Side-chain preferences of a minibinder against a bacterial tail fiber protein

A leucine on a strand of the target, a bacterial tail fiber protein, offered a hydrophobic side chain within a site rich in polar loop residues. An 87-residue minibinder met this surface mainly through five strands.

Target sequence: MSEPFIGQIILFGGNFAIRNFAQCDGQLLPISQNTALFSILGTMYGGDGRTTFALPDLRGRSPLHYGTGPGLPNYALGQRGGGGAVAAATEPDAPRLPNYLALNYQIALMGIFPSRN

Starting binder sequence: MEFERMESDGKIVIEAKVEDGGYKYAITVTFRPGDERATILAQAKKDDYMLVYQKRFPVKDEENFDEEAKEEIKKYYEEVKEEVKNQ

The predicted pose of the binder on its target:
């Protein structure tokens, strides 16, 4: 397997975090052990930017490309929106989800540092 | 084991760092008051790779959360060390 870029998000068919990756569960990570990833993500997904920062939380969320498409609203990087909380899918009266298959989103904590162009 | 406590985005974060056996460990508990469970995540970093372990545990008493979290960190650190040996 080729080495990932730090911050690369992948889909994985298994139920565990593979080496150098963490599941995208919105968890807070210490900056001190993750300085490279922090330099890429900052606090766009949360955290105080002093000692912690957050990973994306993709549990029950579909990704959406950020920016402003023609005739569409602007979506900021890290913005969350749409329906209510994911836990609503477990509520008795929650709206029906479209047909879906849940997969394991993971983000690389170690790998090749991505250069800006 | 030294513990740091912070609050961020309405969550309580308690962290410990330990070096052992060539690994740098960071064990972090994250909890949003009002939830039934907290998340604990352990990073074990060596050279150019990192192993990540995580689980959730029930919070018994929010008023005593800090002490519960510290005990879970100590316990999870020992569990993860054993897993790292067997990897």

That leucine, target L28, initially lay against binder K11 and T30. The binder's fourth strand touched target Q27, L29, N34 and M110, while its fifth ran past target R19 to A22. All structures and outcomes here reflect a computed picture of the interface, and none was measured at the bench. Each candidate was compared with the parent sequence, meaning the best design up to that point, and its mutations were carried forward only if it ranked higher.

1. Q54D, on the fifth strand, left predicted affinity about level. The glutamine had hydrogen bonded to target D25 and Q27. The aspartate bonded to target Q23 and Q27 but put a negative charge near D25, so the gains and costs may have cancelled.

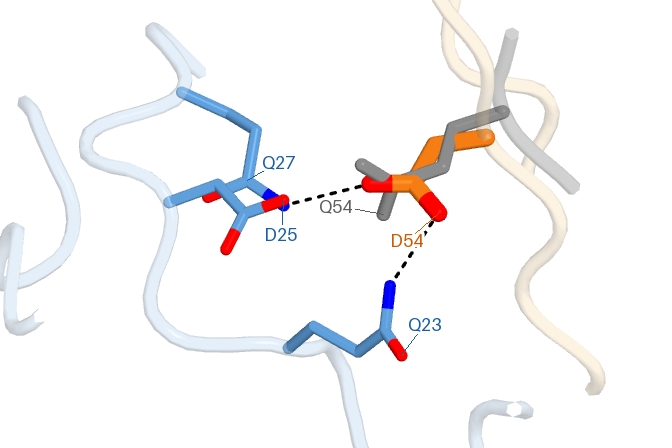
Q54D beside target Q23, D25 and Q27, with the old side chain in gray, the new one in orange and target residues in blue. The close-ups each come from a single predicted structure, whose polar contacts are dashed; the text goes by what most predictions agree on, which may be fewer bonds.

2. With V13I on the second strand, the candidate ranked about even with the parent sequence. Valine had only grazed target L28, and isoleucine brushed both L28 and T52. Such glancing contact apparently made little use of the extra carbon.

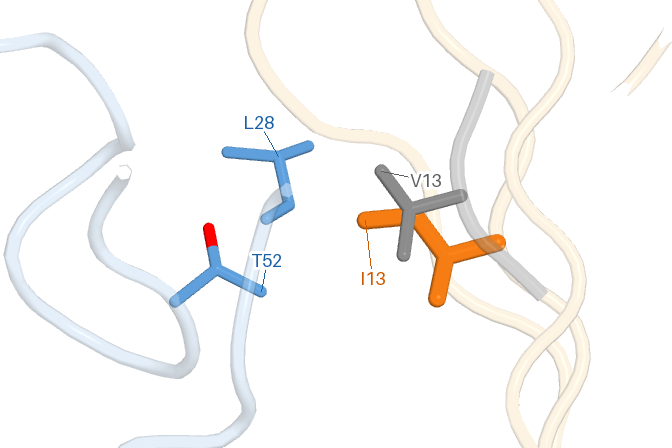
V13I near target L28 and T52.

3. The loop mutations D47N and D48F together were predicted to be severely damaging. Binder D47 had no consistent partner, and binder D48 only skimmed target N20 and M110, yet the mutant could not be placed reliably on the target. Those sparse contacts did not explain the loss, and neither mutation was tested alone.

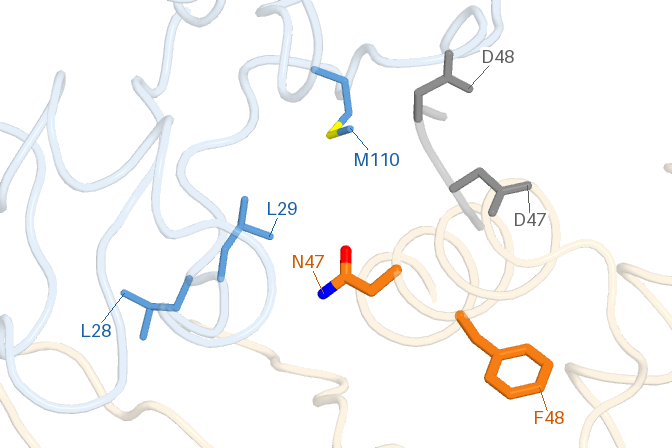
D47N and D48F laid onto the earlier design's pose, with target L28, L29 and M110.

4. Predicted affinity fell with D9L, in the loop between the first two strands. The aspartate had hydrogen bonded to the backbone of target G47, which a leucine side chain cannot do. The binding pose became uncertain, possibly because that bond had helped locate the loop.

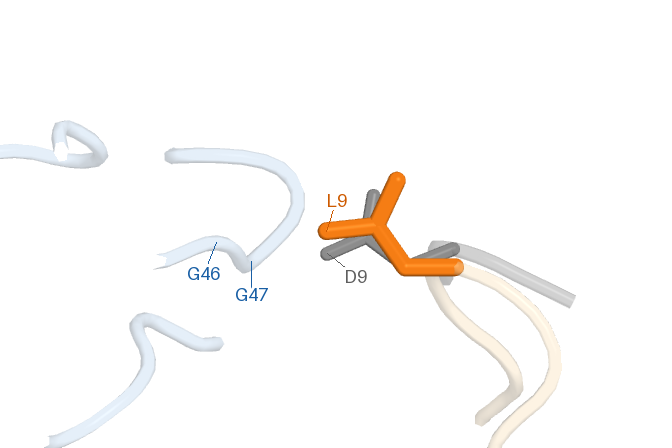
D9L alongside target G46 and G47.

5. Y25Q, on the third strand, was predicted to be tolerated. The tyrosine had made only faint contact with target Q33, and the glutamine found no lasting partner, suggesting that the ring had added little to the interface.

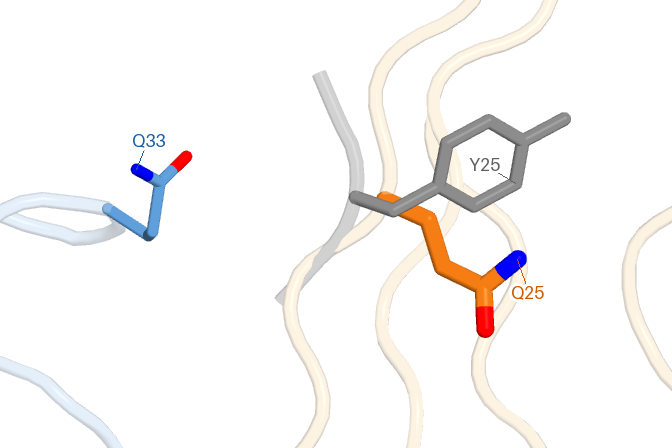
Y25Q with target Q33.

6. The neighboring mutation K24H made no real difference to the ranking. Neither lysine nor histidine engaged the target consistently in this comparison. Elsewhere, binder R56 gained a salt bridge to target D25, without an evident net benefit.

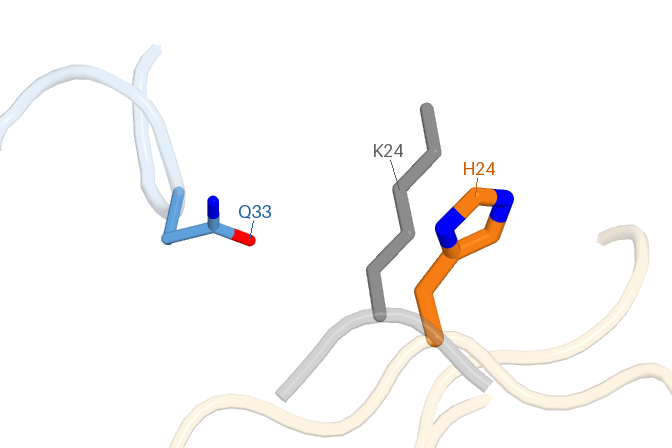
K24H and target Q33.

7. S8V, on the first strand, outperformed the starting design in silico and gave a new parent sequence. Serine had hydrogen bonded to the backbone of target D48, whereas valine nestled against target L28, G47 and D48. Binder K45 also gained a bond to the target Q33 backbone, while binder K11 lost its contact with L28. A compact hydrophobic group that favors strands plausibly suited this spot better than a hydroxyl that water could also satisfy.

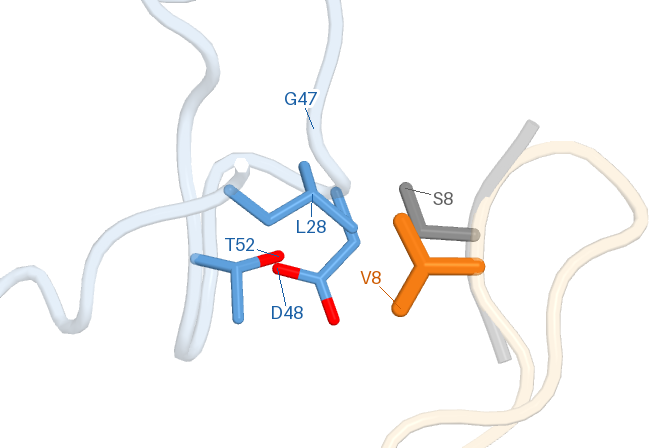
S8V among target L28, G47, D48 and T52.

8. The D9G candidate ranked lower. Glycine gave up the hydrogen bond to the target G47 backbone and made no regular contact in its place, and the backbone of binder K24 lost a bond to target Q33. Taken with D9L, this pointed to a need for a hydrogen-bonding side chain, although added loop flexibility may also have mattered.

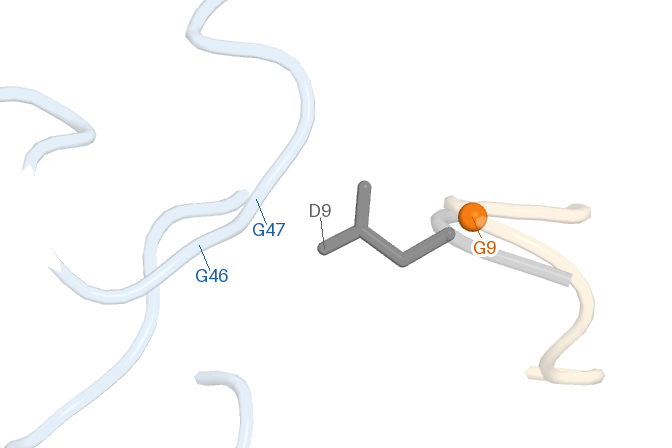
D9G next to target G46 and G47.

9. Combining V8F with the fifth-strand mutation M50D made predicted affinity fall sharply. Binder V8 had fitted against target L28, G47 and D48, and binder M50 against target L109 and M110, but no dependable pose emerged for the mutant. A crowded ring or a charge beside hydrophobic residues could have been responsible, and this candidate could not separate the two.

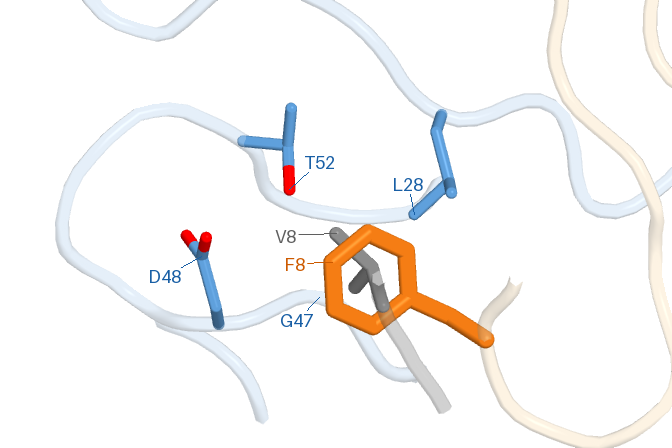
V8F with target L28, G47, D48 and T52.

10. M50I performed about as well as the parent sequence in silico. Isoleucine kept the main-chain hydrogen bonds to target N20 and the contacts with target L109 and M110. It also leaned against N20, while binder K45 lost touch with M110. A branched hydrophobic side chain could apparently stand in for methionine.

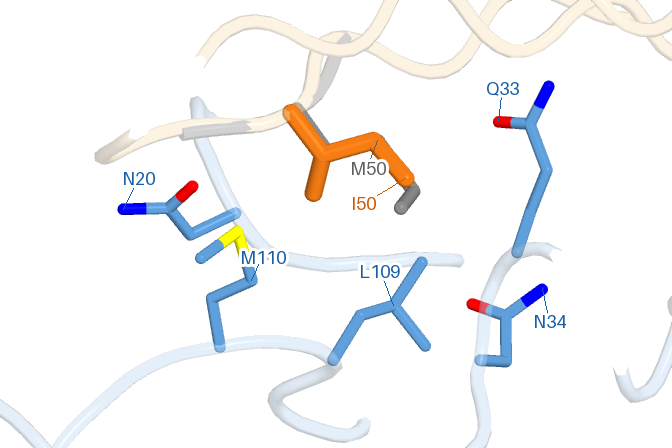
M50I amid target N20, Q33, N34, L109 and M110.

11. Predicted affinity rose with E15L and Y49E, and both were carried forward. On the second strand, glutamate had scarcely reached target P30 and T51, whereas leucine rested against the nonpolar P30 ring. On the fifth, E49 preserved the tyrosine's contact with target R19 and added a salt bridge to it. Binder K45 lost its bond to the target Q33 backbone. Both mutations looked chemically well matched, but their separate shares remained unknown.

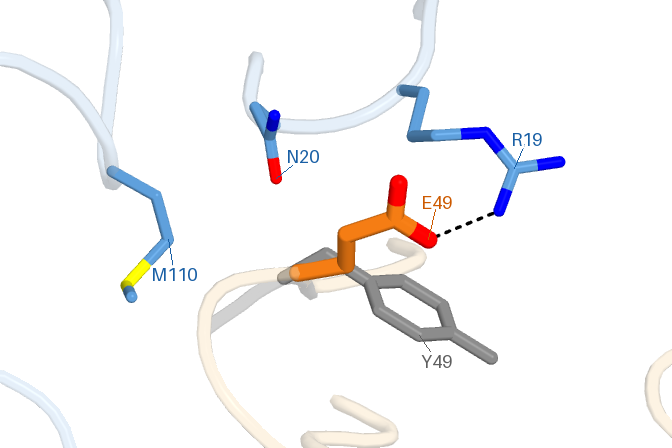
Y49E beside target R19, N20 and M110.

12. T30E, on the third strand, ranked far higher and joined the parent sequence. Threonine had simply lain against target L28, while glutamate hydrogen bonded to that residue's backbone. The longer side chain probably brought a good acceptor within reach of a main-chain NH. Binder K45 also settled against target Q33 and regained its bond to that backbone, which may have contributed.

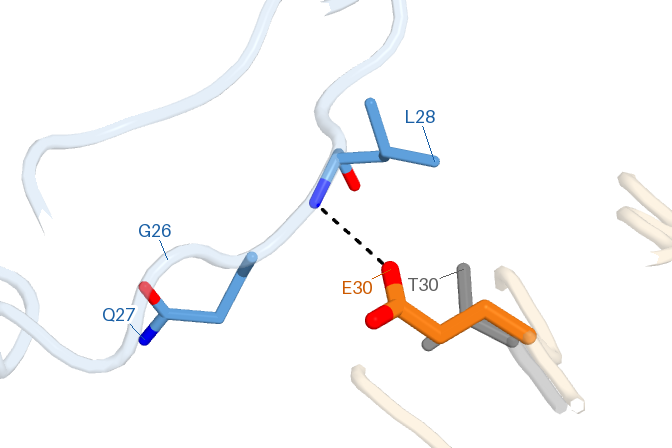
T30E near target G26, Q27 and L28.

13. M50E underperformed in silico. The main-chain bonds to target N20 survived, as did the contacts with target L109 and M110, though binder K45 no longer pressed against target Q33. Since position 50 kept the same partners, the likely cost was holding a carboxylate against a hydrophobic patch. That reading also fitted the tolerated isoleucine and the poor result for the pair containing M50D.

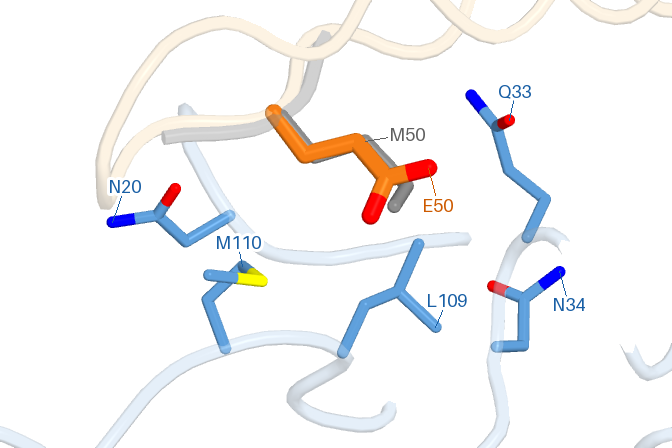
M50E with target N20, Q33, N34, L109 and M110.

14. D9E was predicted to be roughly neutral. Glutamate retained the hydrogen bond to the target G47 backbone and added contact with target G46. Set against leucine and glycine, it suggested that the carboxylate mattered more than the exact length of the side chain.

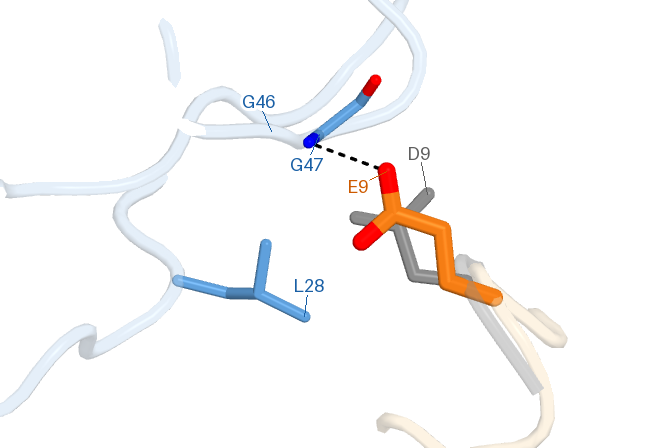
D9E alongside target L28, G46 and G47.

15. The candidate carrying E30L and L41R ranked far lower. Binder E30 had bonded to the target L28 backbone, and binder L41, on the fourth strand, had sat against target Q27 and L29. The mutant complex had no trustworthy arrangement. Removing the acceptor, pushing a long charged group against a leucine, or both could have caused this.

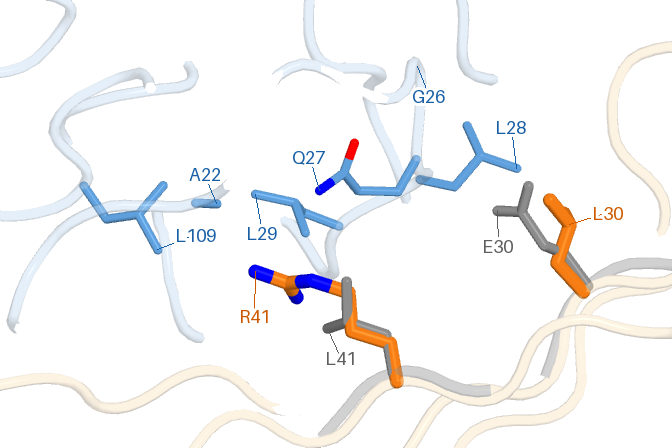
E30L and L41R among target A22, G26, Q27, L28, L29 and L109.

16. M50L with Q54H brought a large fall in predicted affinity. Leucine preserved methionine's contacts. Histidine kept the bond to target D25 and touched target Q23, but lost the bond to target Q27 that both glutamine and aspartate had made. Binder K24 also lost its backbone bond to target Q33, and binder K45 its close fit there. The missing Q27 bond was one plausible cause, but leucine's shape could not be excluded.

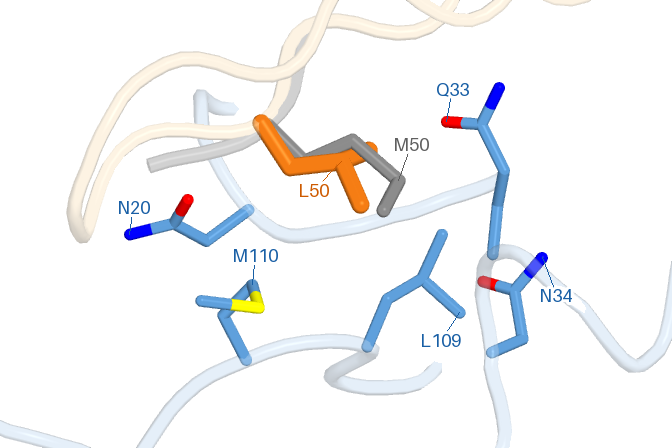
M50L near target N20, Q33, N34, L109 and M110.

17. The ranking hardly moved with K17H on the second strand. Lysine's hydrogen bond to target S32 gave way to histidine lying against target P30, apparently an even trade.

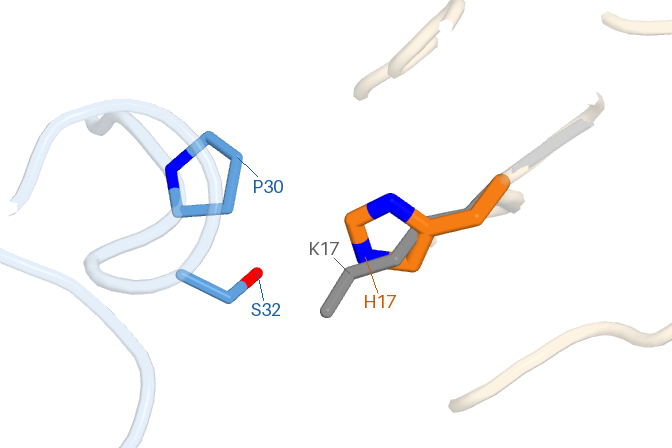
K17H beside target P30 and S32.

18. Q43F, on the fourth strand, was predicted to be highly damaging. Glutamine had hydrogen bonded to target N34, while phenylalanine instead contacted target L29, P30 and L109. Binder L41, K45 and V52 lost their close contacts with target L29, Q33 and A22, respectively. The bulky ring seemed to gain hydrophobic contact at the expense of both a polar bond and the fit of its neighbors.

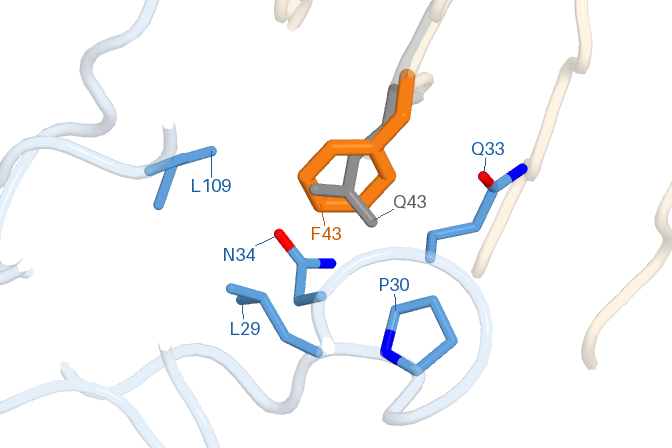
Q43F amid target L29, P30, Q33, N34 and L109.

The best design overall was candidate 12, which carried S8V, E15L, T30E and Y49E. It ranked far above the start, and its interface was predicted with confidence.

Final binder sequence: MEFERMEVDGKIVILAKVEDGGYKYAITVEFRPGDERATILAQAKKDDEMLVYQKRFPVKDEENFDEEAKEEIKKYYEEVKEEVKNQ

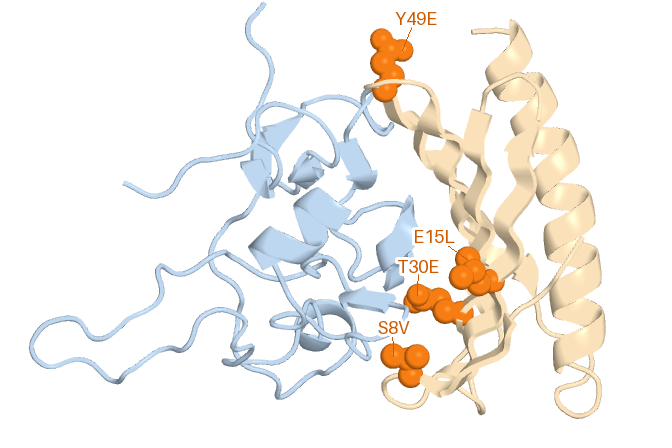
The whole final complex, with the target in pale blue, the binder in pale orange and side chains that differ from the start as orange spheres.

For this target, the predictions favored acidic side chains that could reach its backbone: glutamate at binder position 30 for target L28, and aspartate or glutamate at position 9 for target G47. They also favored glutamine at 43 for target N34, and accepted glutamine or aspartate at 54 for target Q27.

Among the hydrophobic contacts, the predictions preferred valine at 8 beside target L28, and methionine or isoleucine at 50 against target L109 and M110, with the binder main chain bonded to target N20. Leucine at 15 against target P30 and glutamate at 49 opposite target R19 were predicted to be advantageous as a pair. Leucine at 41 covered target Q27 and L29, though it was never varied alone. Binder positions 13, 17, 24 and 25 each tolerated the one substitution tried.

The predictions argued against removing the carboxylate at 9, placing one at 50, or putting phenylalanine at 43. They also strongly disfavored four combinations in which the blame remained unresolved: D47N with D48F, V8F with M50D, E30L with L41R, and M50L with Q54H.